# Side-chain changes in a minibinder against a Cyanophyceae SH3b domain-containing protein

The target is an SH3b domain-containing protein from Cyanophyceae.

Target sequence: MKIPLAALNLTMVLLSQLPIPIPDSQGNYYSNEAPVKGQASPRLMAGSLWKVVTTTLNCRQTPNINSPIIQQFKQGDILQAKVYRGGSDEVLINAKDSQQLPWMPVRRYPENNPCYVRANQRYIQPMSP

Starting minibinder: QSRRERHERRLAAQAAAFKERHAKVFLVLPADKFRRFNRLASRLAKAGVSPEEFEAALERMLKKLQ

Folding the sequences together gives this model.
Amino acid sequence: MKIPLAALNLTMVLLSQLPIPIPDSQGNYYSNEAPVKGQASPRLMAGSLWKVVTTTLNCRQTPNINSPIIQQFKQGDILQAKVYRGGSDEVLINAKDSQQLPWMPVRRYPENNPCYVRANQRYIQPMSP
Amino acid sequence: QSRRERHERRLAAQAAAFKERHAKVFLVLPADKFRRFNRLASRLAKAGVSPEEFEAALERMLKKLQ
């Protein structure tokens, strides 16, 4: 059974239009080139809230495994991701480490103590709007 | 500067690479154990062990701290 080329292209375009981040084949959440849309409120935006899914998760001062641990989160903690707002679009801004793996700048809402967590579906997953 | 300092820096880089290779463990390792690992690794690096001895010691330390 083969999917026609036109149907495959449409599927890829529709998936790129989703309002929440989608991980890659390795579960990583990189900075996306498609906007992370906030719907209405200037307070919280779609794609800005993430849930910790591991028992514990280290949050580090800089985006690398060798950086000091600032905080430890636990399963169920709600994290606010830092998104960049440019013009009419919002972009998830994740850093890369030396192995080109993504790290997300987060804080536990409403705390003002930002740090970096590994941005992979093994550790964090986006919350539905 | 000194040969000893260069060797110590090489072992410190080896420990950093070790943590990258074992990231799944270090991403969730309790903070006190992470700091203890770093302290022990630093002491071994200052002692000037060979790179092979250092790698084996790092593996044993990680196993014990889990």

All structures and binding effects here are computed rather than measured, so they may be mistaken.

## Round 1: tyrosine in place of Ala23

In silico, tyrosine in place of the binder's Ala23 should lower affinity for the target. In the starting design, this alanine sits in helix 1 with its methyl group against the target's Ile65. The tyrosine variant has no reliable bound model, so its contacts are unknown, but a plausible reading is that a phenol ring needs more room than this spot offers. The starting design remains the running best.

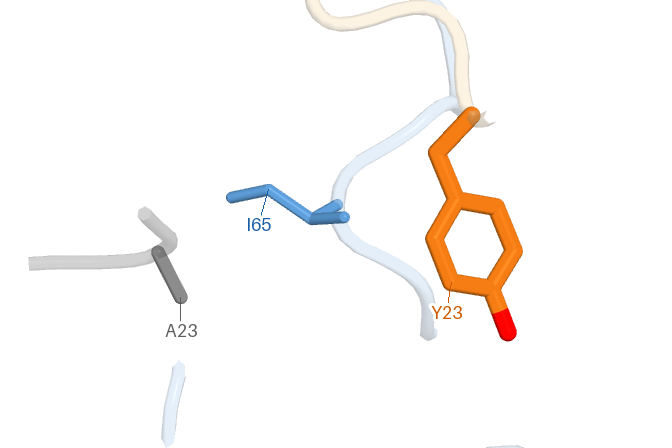
Tyrosine (orange) in place of Ala23 (gray), overlaid on the earlier design's pose, with the target's Ile65 in blue. Throughout, dashed lines are the polar contacts of just the one model drawn; a bond that most other predictions lack is treated as absent in the text.

## Round 2: glutamate in place of Ala31

Glutamate in place of Ala31 versus the running best: the predicted binding advantage goes to the variant. This helix 2 position rests against the target's Ile69 with either side chain. Elsewhere, the binder's Glu20 loses contact with the target's Ile65. No new salt bridge or hydrogen bond appears at position 31, so the contacts leave the gain unexplained. Glu31 is carried forward.

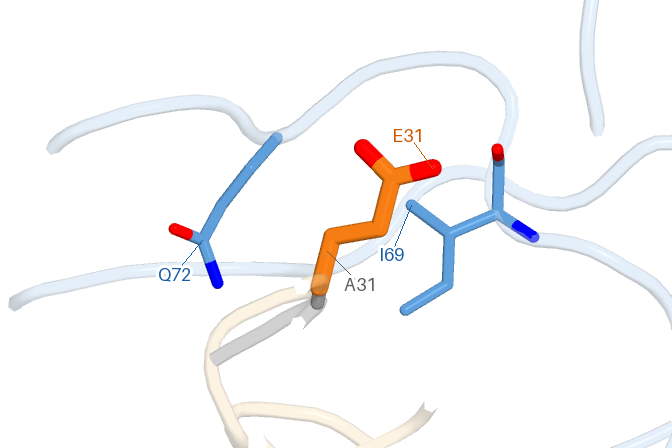
Glutamate in place of Ala31, with the target's Ile69 and Gln72.

## Round 3: asparagine in place of Phe34

Applied to this binder, asparagine in place of Phe34 is predicted to be highly detrimental to binding. The phenyl ring extends from helix 2 to lie against the target's Arg60 and Ile69, and the variant cannot be placed on the target with any certainty. A short, neutral amide probably gives up that packing while offering the arginine little in return. Phe34 stays in the running best.

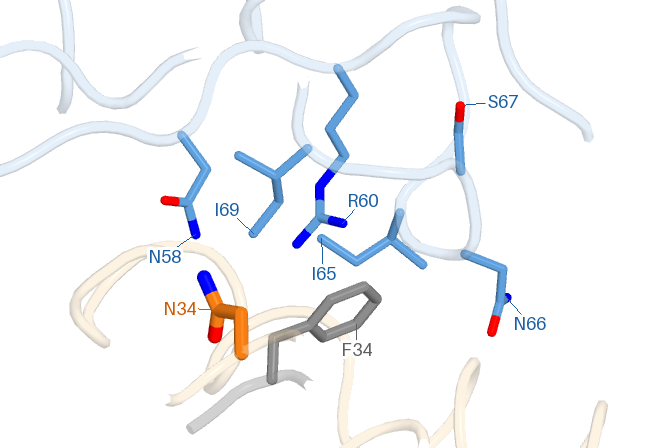
Asparagine in place of Phe34, laid onto the earlier pose, with target residues including Asn58, Arg60 and Ile69.

## Round 4: tryptophan in place of Phe26

Modelling tryptophan in place of Phe26 suggests much poorer binding to the target. Phe26, late in the binder's helix 1, leans on the target's Ile65 while its backbone hydrogen-bonds to the target's Asn58 and Arg60. Tryptophan is also aromatic, yet it yields no trustworthy complex. Its larger ring system may not fit without pushing that backbone away from its partners. The change is dropped.

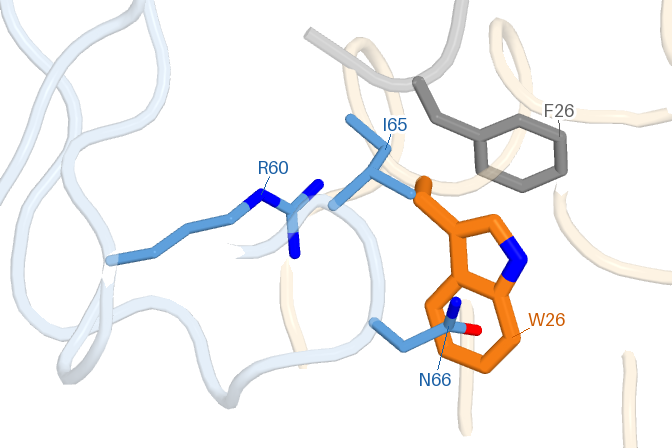
Tryptophan in place of Phe26, superimposed on the earlier pose, with the target's Arg60, Ile65 and Asn66.

## Round 5: isoleucine in place of Glu31

With isoleucine in place of Glu31, computed binding comes out about equal to the running best. Both side chains touch the target's Ile69. The binder's Glu20 regains contact with the target's Ile65, while the backbone of the binder's Val28 loses a hydrogen bond to the target's Gln72. Since a hydrophobic residue matches an acidic one, charge seems unimportant here, and both may simply cover Ile69 better than alanine does. Glu31 is retained.

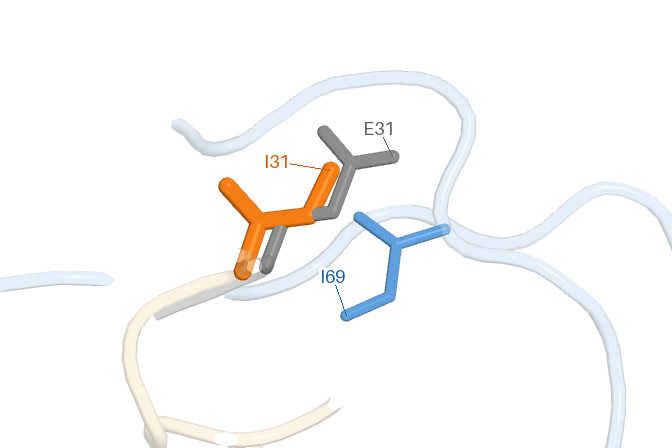
Isoleucine in place of Glu31, beside the target's Ile69.

## Round 6: aspartate in place of Leu27

In silico, aspartate in place of Leu27 should raise affinity for the target by a large margin. Near the end of helix 1, the leucine contacts the target's Ile65, Trp103, Arg118 and Tyr123, and its backbone hydrogen-bonds to the target's Asn58. Aspartate preserves the backbone bonding and the packing against Arg118 and Tyr123, lets go of Ile65 and Trp103, and adds a hydrogen bond to Tyr123. The binder's Glu20 also picks up a hydrogen bond to the target's Ser98.

A carboxylate is a good acceptor for a tyrosine hydroxyl, and the nearby Arg118 should welcome negative charge even without a modelled salt bridge. That polar match likely outweighs the lost hydrophobic contact. Asp27 joins Glu31 in the running best.

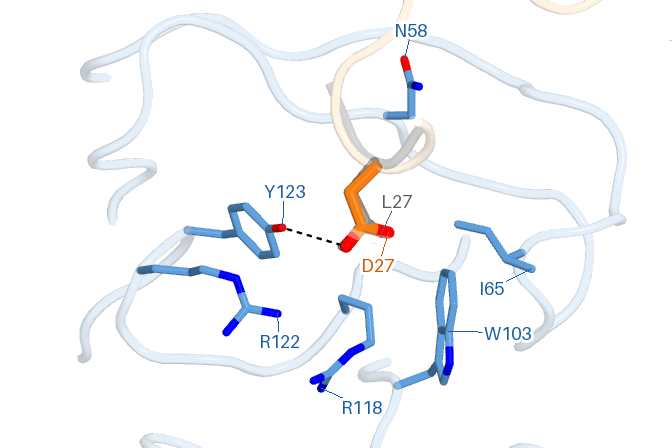
Aspartate in place of Leu27, with the target's Asn58, Ile65, Trp103, Arg118, Arg122 and Tyr123.

## Round 7: arginine in place of Glu20

Arginine in place of Glu20 versus the running best: predicted binding is a tie. From helix 1, the glutamate hydrogen-bonds to Ser98 and touches Gln99, both in a target loop. Arginine keeps only the Gln99 contact, and the binder's Ala23 comes away from the target's Ile65. When a charge reversal matters so little, neither the charge nor that hydrogen bond is likely to contribute much. Glu20 stays.

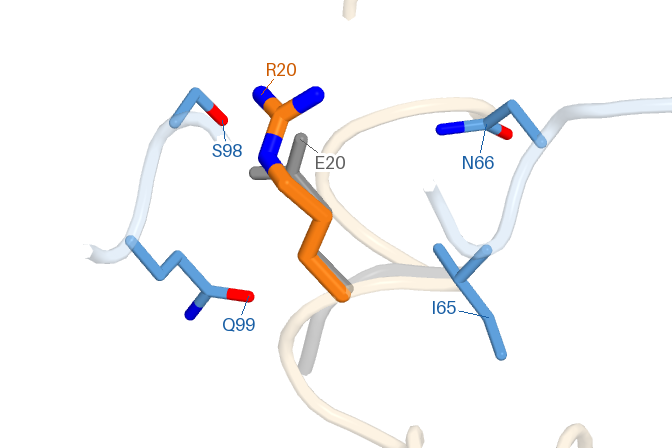
Arginine in place of Glu20, with the target's Ile65, Asn66, Ser98 and Gln99.

## Round 8: proline in place of Glu20

Applied to this binder, proline in place of Glu20 is predicted to be severely detrimental to binding. No dependable docked structure emerges. Losing the bond to the target's Ser98 is an unlikely cause, because arginine loses it too at no evident cost. Proline lacks the amide hydrogen a helix relies on, so it probably distorts helix 1, which holds most of the binder's contact residues. The running best is unchanged.

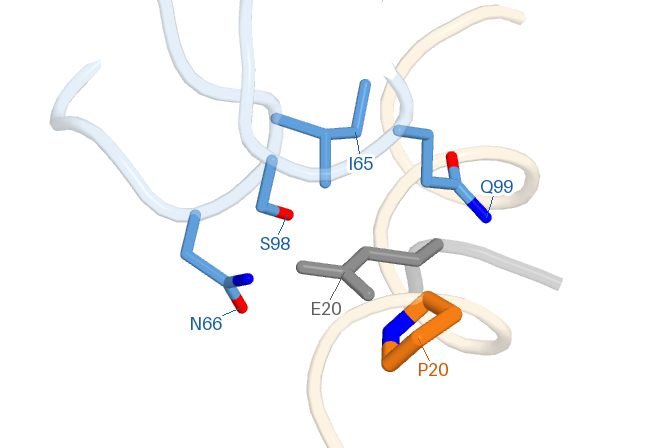
Proline in place of Glu20, overlaid on the earlier pose, with the target's Ile65, Asn66, Ser98 and Gln99.

## Round 9: glutamine in place of Glu20

Modelling glutamine in place of Glu20 suggests essentially unchanged binding to the target. The neutral amide leaves the target's Ser98 and Gln99 and settles against its Ile65, while the binder's Ala16 loses a backbone hydrogen bond to the target's Asn66. Position 20 appears to accept long, helix-friendly side chains whether they are negative, positive or neutral. The running best keeps Glu20.

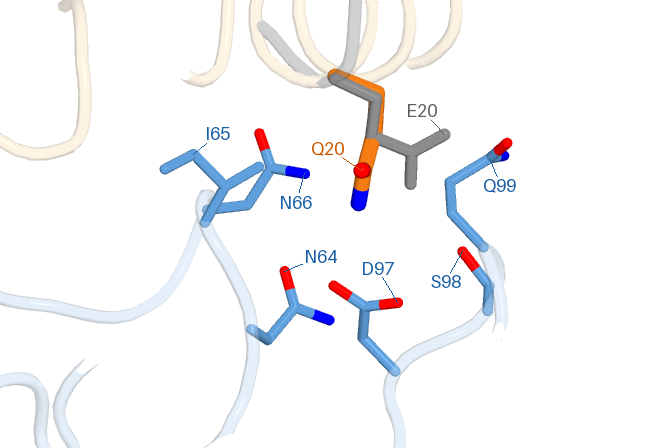
Glutamine in place of Glu20, with target residues including Ile65, Asn66, Ser98 and Gln99.

## Round 10: serine in place of Leu29

With serine in place of Leu29, predicted binding comes out far weaker than for the running best. Leu29 lies in the loop between binder helices 1 and 2, and it engages the target through a backbone hydrogen bond to Asn58. Serine could in principle make the same bond, yet the variant finds no convincing binding mode. The leucine side chain may help shape the loop so that its backbone faces the target. Leu29 is kept.

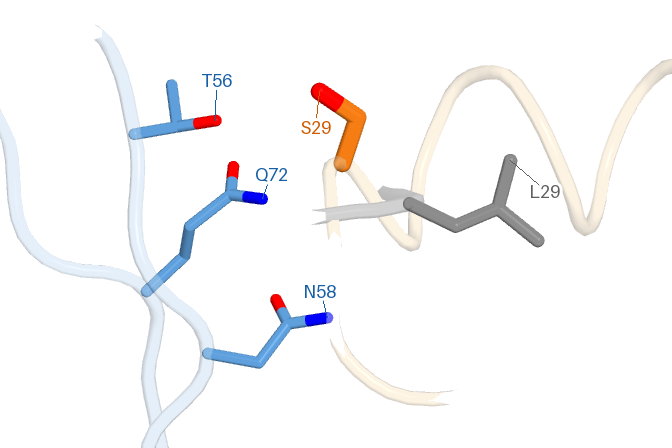
Serine in place of Leu29, laid onto the earlier pose, with the target's Thr56, Asn58 and Gln72.

## Round 11: glutamate in place of Phe34

In silico, glutamate in place of Phe34 should raise affinity for the target. Where the ring only lies against the target's Arg60, the carboxylate forms a salt bridge with it, and contact with the target's Ile69 survives. The binder's Val28 gains packing against the target's Thr56, although binder residues Lys19 and Glu20 lose their hydrogen bonds to the target's Asn66 and Ser98, respectively.

Compare asparagine at this position in round 3, albeit on an earlier design. Glutamate is longer and charged, so it plausibly repays the loss of the ring in a way that asparagine cannot. Glu34 is carried forward with Asp27 and Glu31.

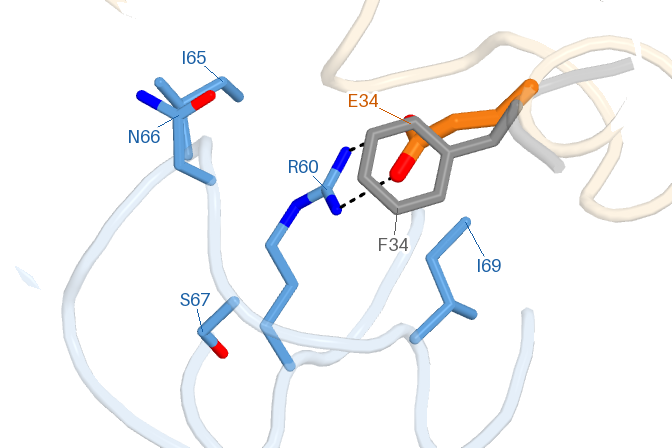
Glutamate in place of Phe34, with the target's Arg60, Ile65, Asn66, Ser67 and Ile69.

## Round 12: glutamate in place of Phe26

Glutamate in place of Phe26 versus the running best: the running best has a large advantage in predicted binding. The variant's position on the target is too uncertain to read contacts from. Although the target's Arg60 is close, Phe26 bonds to it through the backbone, and its packing partner is the target's hydrophobic Ile65. A carboxylate is presumably a poor substitute on that surface. Phe26 remains.

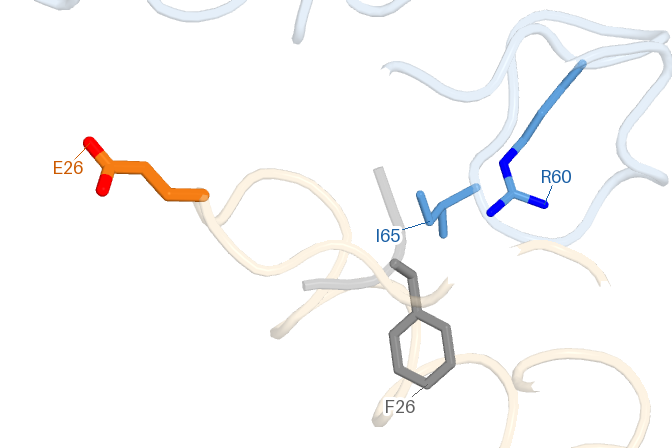
Glutamate in place of Phe26, superimposed on the earlier pose, with the target's Arg60 and Ile65.

## Round 13: lysine in place of Glu34

Applied to this binder, lysine in place of Glu34 is predicted to be strongly detrimental to binding. The change removes the acidic partner of the target's Arg60 and puts a positive charge there. With no credible complex to inspect, repulsion is an inference, but it fits the series: glutamate pairs with the arginine, phenylalanine lies against it, and asparagine and lysine seem ill suited to either role. Glu34 is retained.

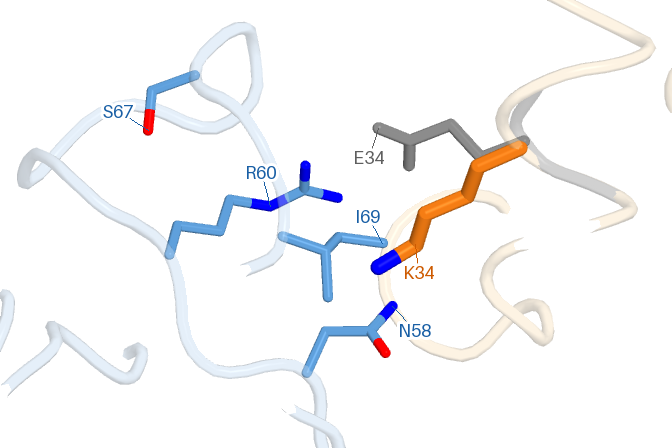
Lysine in place of Glu34, overlaid on the earlier pose, with the target's Asn58, Arg60, Ser67 and Ile69.

## Round 14: glutamate in place of Leu29

Modelling glutamate in place of Leu29 suggests far poorer binding to the target. The bound arrangement is unresolved, so the fate of the loop's backbone bond to the target's Asn58 is unknown. As with serine, a polar side chain may fail to support the loop as leucine does. The predicted benefit of acidic residues evidently depends on where they sit. The change is discarded.

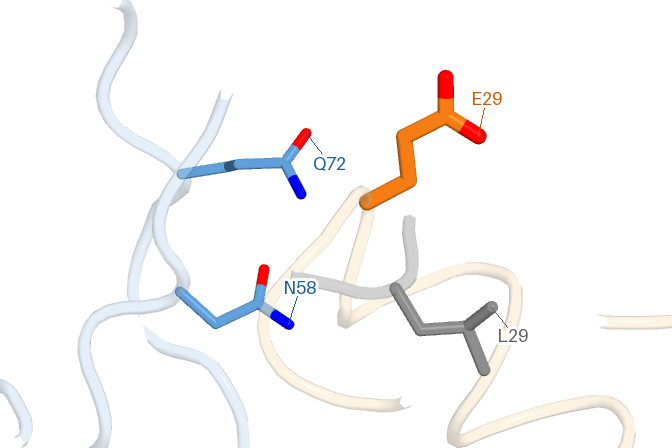
Glutamate in place of Leu29, laid onto the earlier pose, with the target's Asn58 and Gln72.

## Round 15: phenylalanine in place of Val28

With phenylalanine in place of Val28, computed binding comes out much weaker than for the running best. At the end of helix 1, the valine nestles against the target's Thr56 and Tyr123 and makes a backbone hydrogen bond to Thr56. The variant gives no reliable placement. A backbone held this close to a target strand probably leaves too little space for a phenyl ring. Val28 stays.

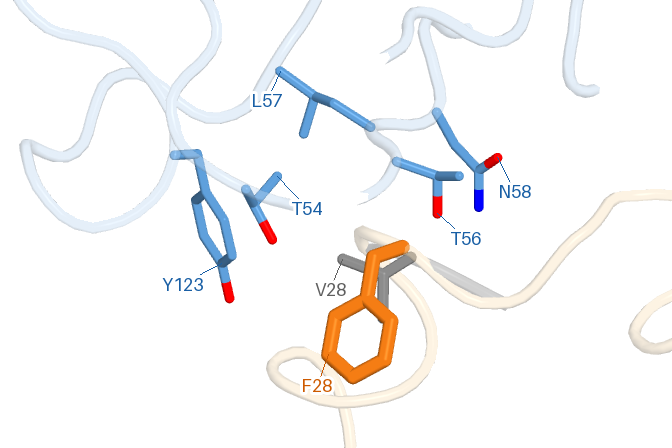
Phenylalanine in place of Val28, with the target's Thr54, Thr56, Leu57, Asn58 and Tyr123.

## Round 16: phenylalanine in place of Leu29

In silico, phenylalanine in place of Leu29 should sharply lower affinity for the target. The variant does dock, and the loop's backbone hydrogen bond to the target's Asn58 persists, so the contacts do not account for the drop. Taken with serine and glutamate, the result suggests that the loop needs leucine's particular shape as well as its hydrophobicity. The running best keeps Leu29.

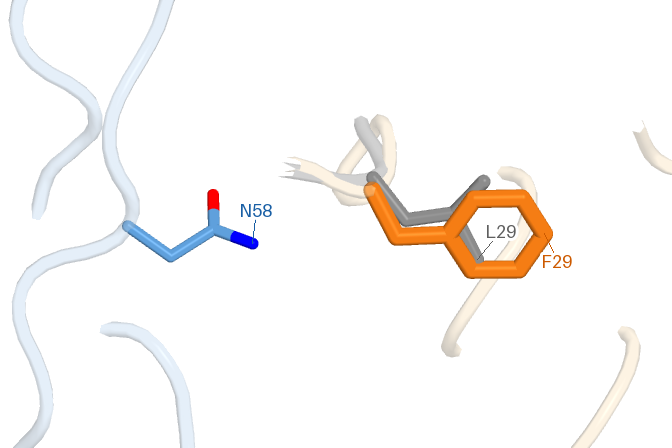
Phenylalanine in place of Leu29, beside the target's Asn58.

## Round 17: alanine in place of Phe26

Alanine in place of Phe26 versus the running best: predicted binding favors the running best by a wide margin. No well-defined complex results. Alanine suits a helix and has the backbone groups needed to bond to the target's Asn58 and Arg60, but a methyl group probably cannot replace the ring against the target's Ile65. Larger, charged and smaller replacements all fare badly here, and Phe26 is kept.

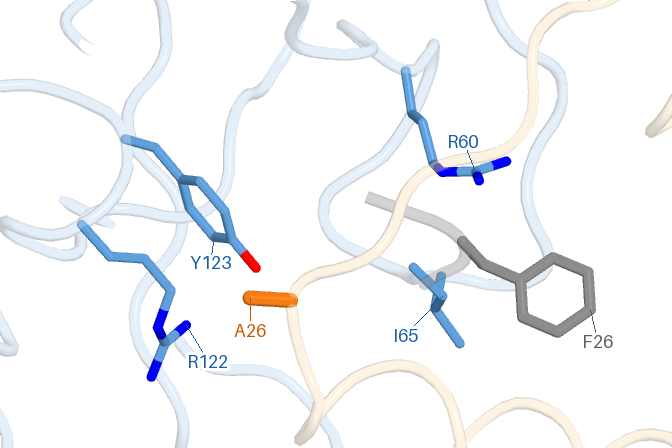
Alanine in place of Phe26, superimposed on the earlier pose, with the target's Arg60, Ile65, Arg122 and Tyr123.

## What the target wants from a binder

The best design overall comes from round 11, with aspartate in place of Leu27 and glutamate in place of both Ala31 and Phe34. Its interface is modelled with confidence, and it is predicted to bind far better than the starting design.

Final sequence: QSRRERHERRLAAQAAAFKERHAKVFDVLPEDKERRFNRLASRLAKAGVSPEEFEAALERMLKKLQ

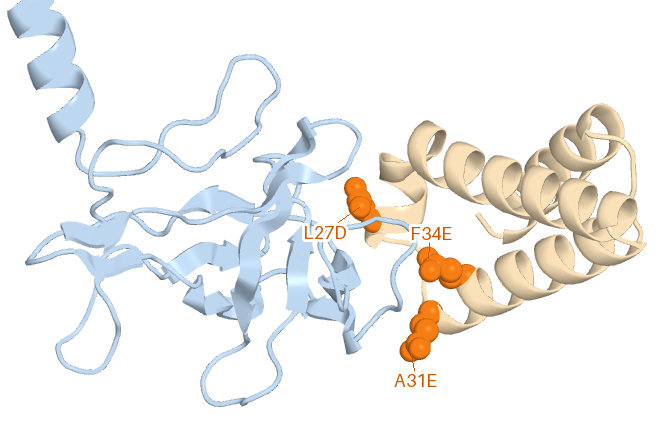
The final complex, with the target in pale blue, the binder in pale orange and the side chains that differ from the start as orange spheres.

The predictions favor an interface built on binder residues 26 to 29, whose backbone hydrogen-bonds to the target's strand residues Thr56, Asn58 and Arg60. The preferred side chains are phenylalanine at 26 against the target's Ile65, aspartate at 27 beside its Arg118 and Tyr123, a compact valine at 28 against its Thr56 and Tyr123, and leucine at 29 in the binder's loop. On helix 2, they favor glutamate at 34 to pair with the target's Arg60, and either glutamate or isoleucine at 31 over its Ile69. Binder position 20 is forgiving about charge.

The same predictions argue against bulky rings at binder positions 23 and 28, proline at 20, asparagine or lysine at 34, and every tested replacement of Phe26 or Leu29. Negative charge is expected to help where the side chain itself meets a target arginine, as at 27 and 34, and to hurt where it displaces the hydrophobic residues at 26 and 29.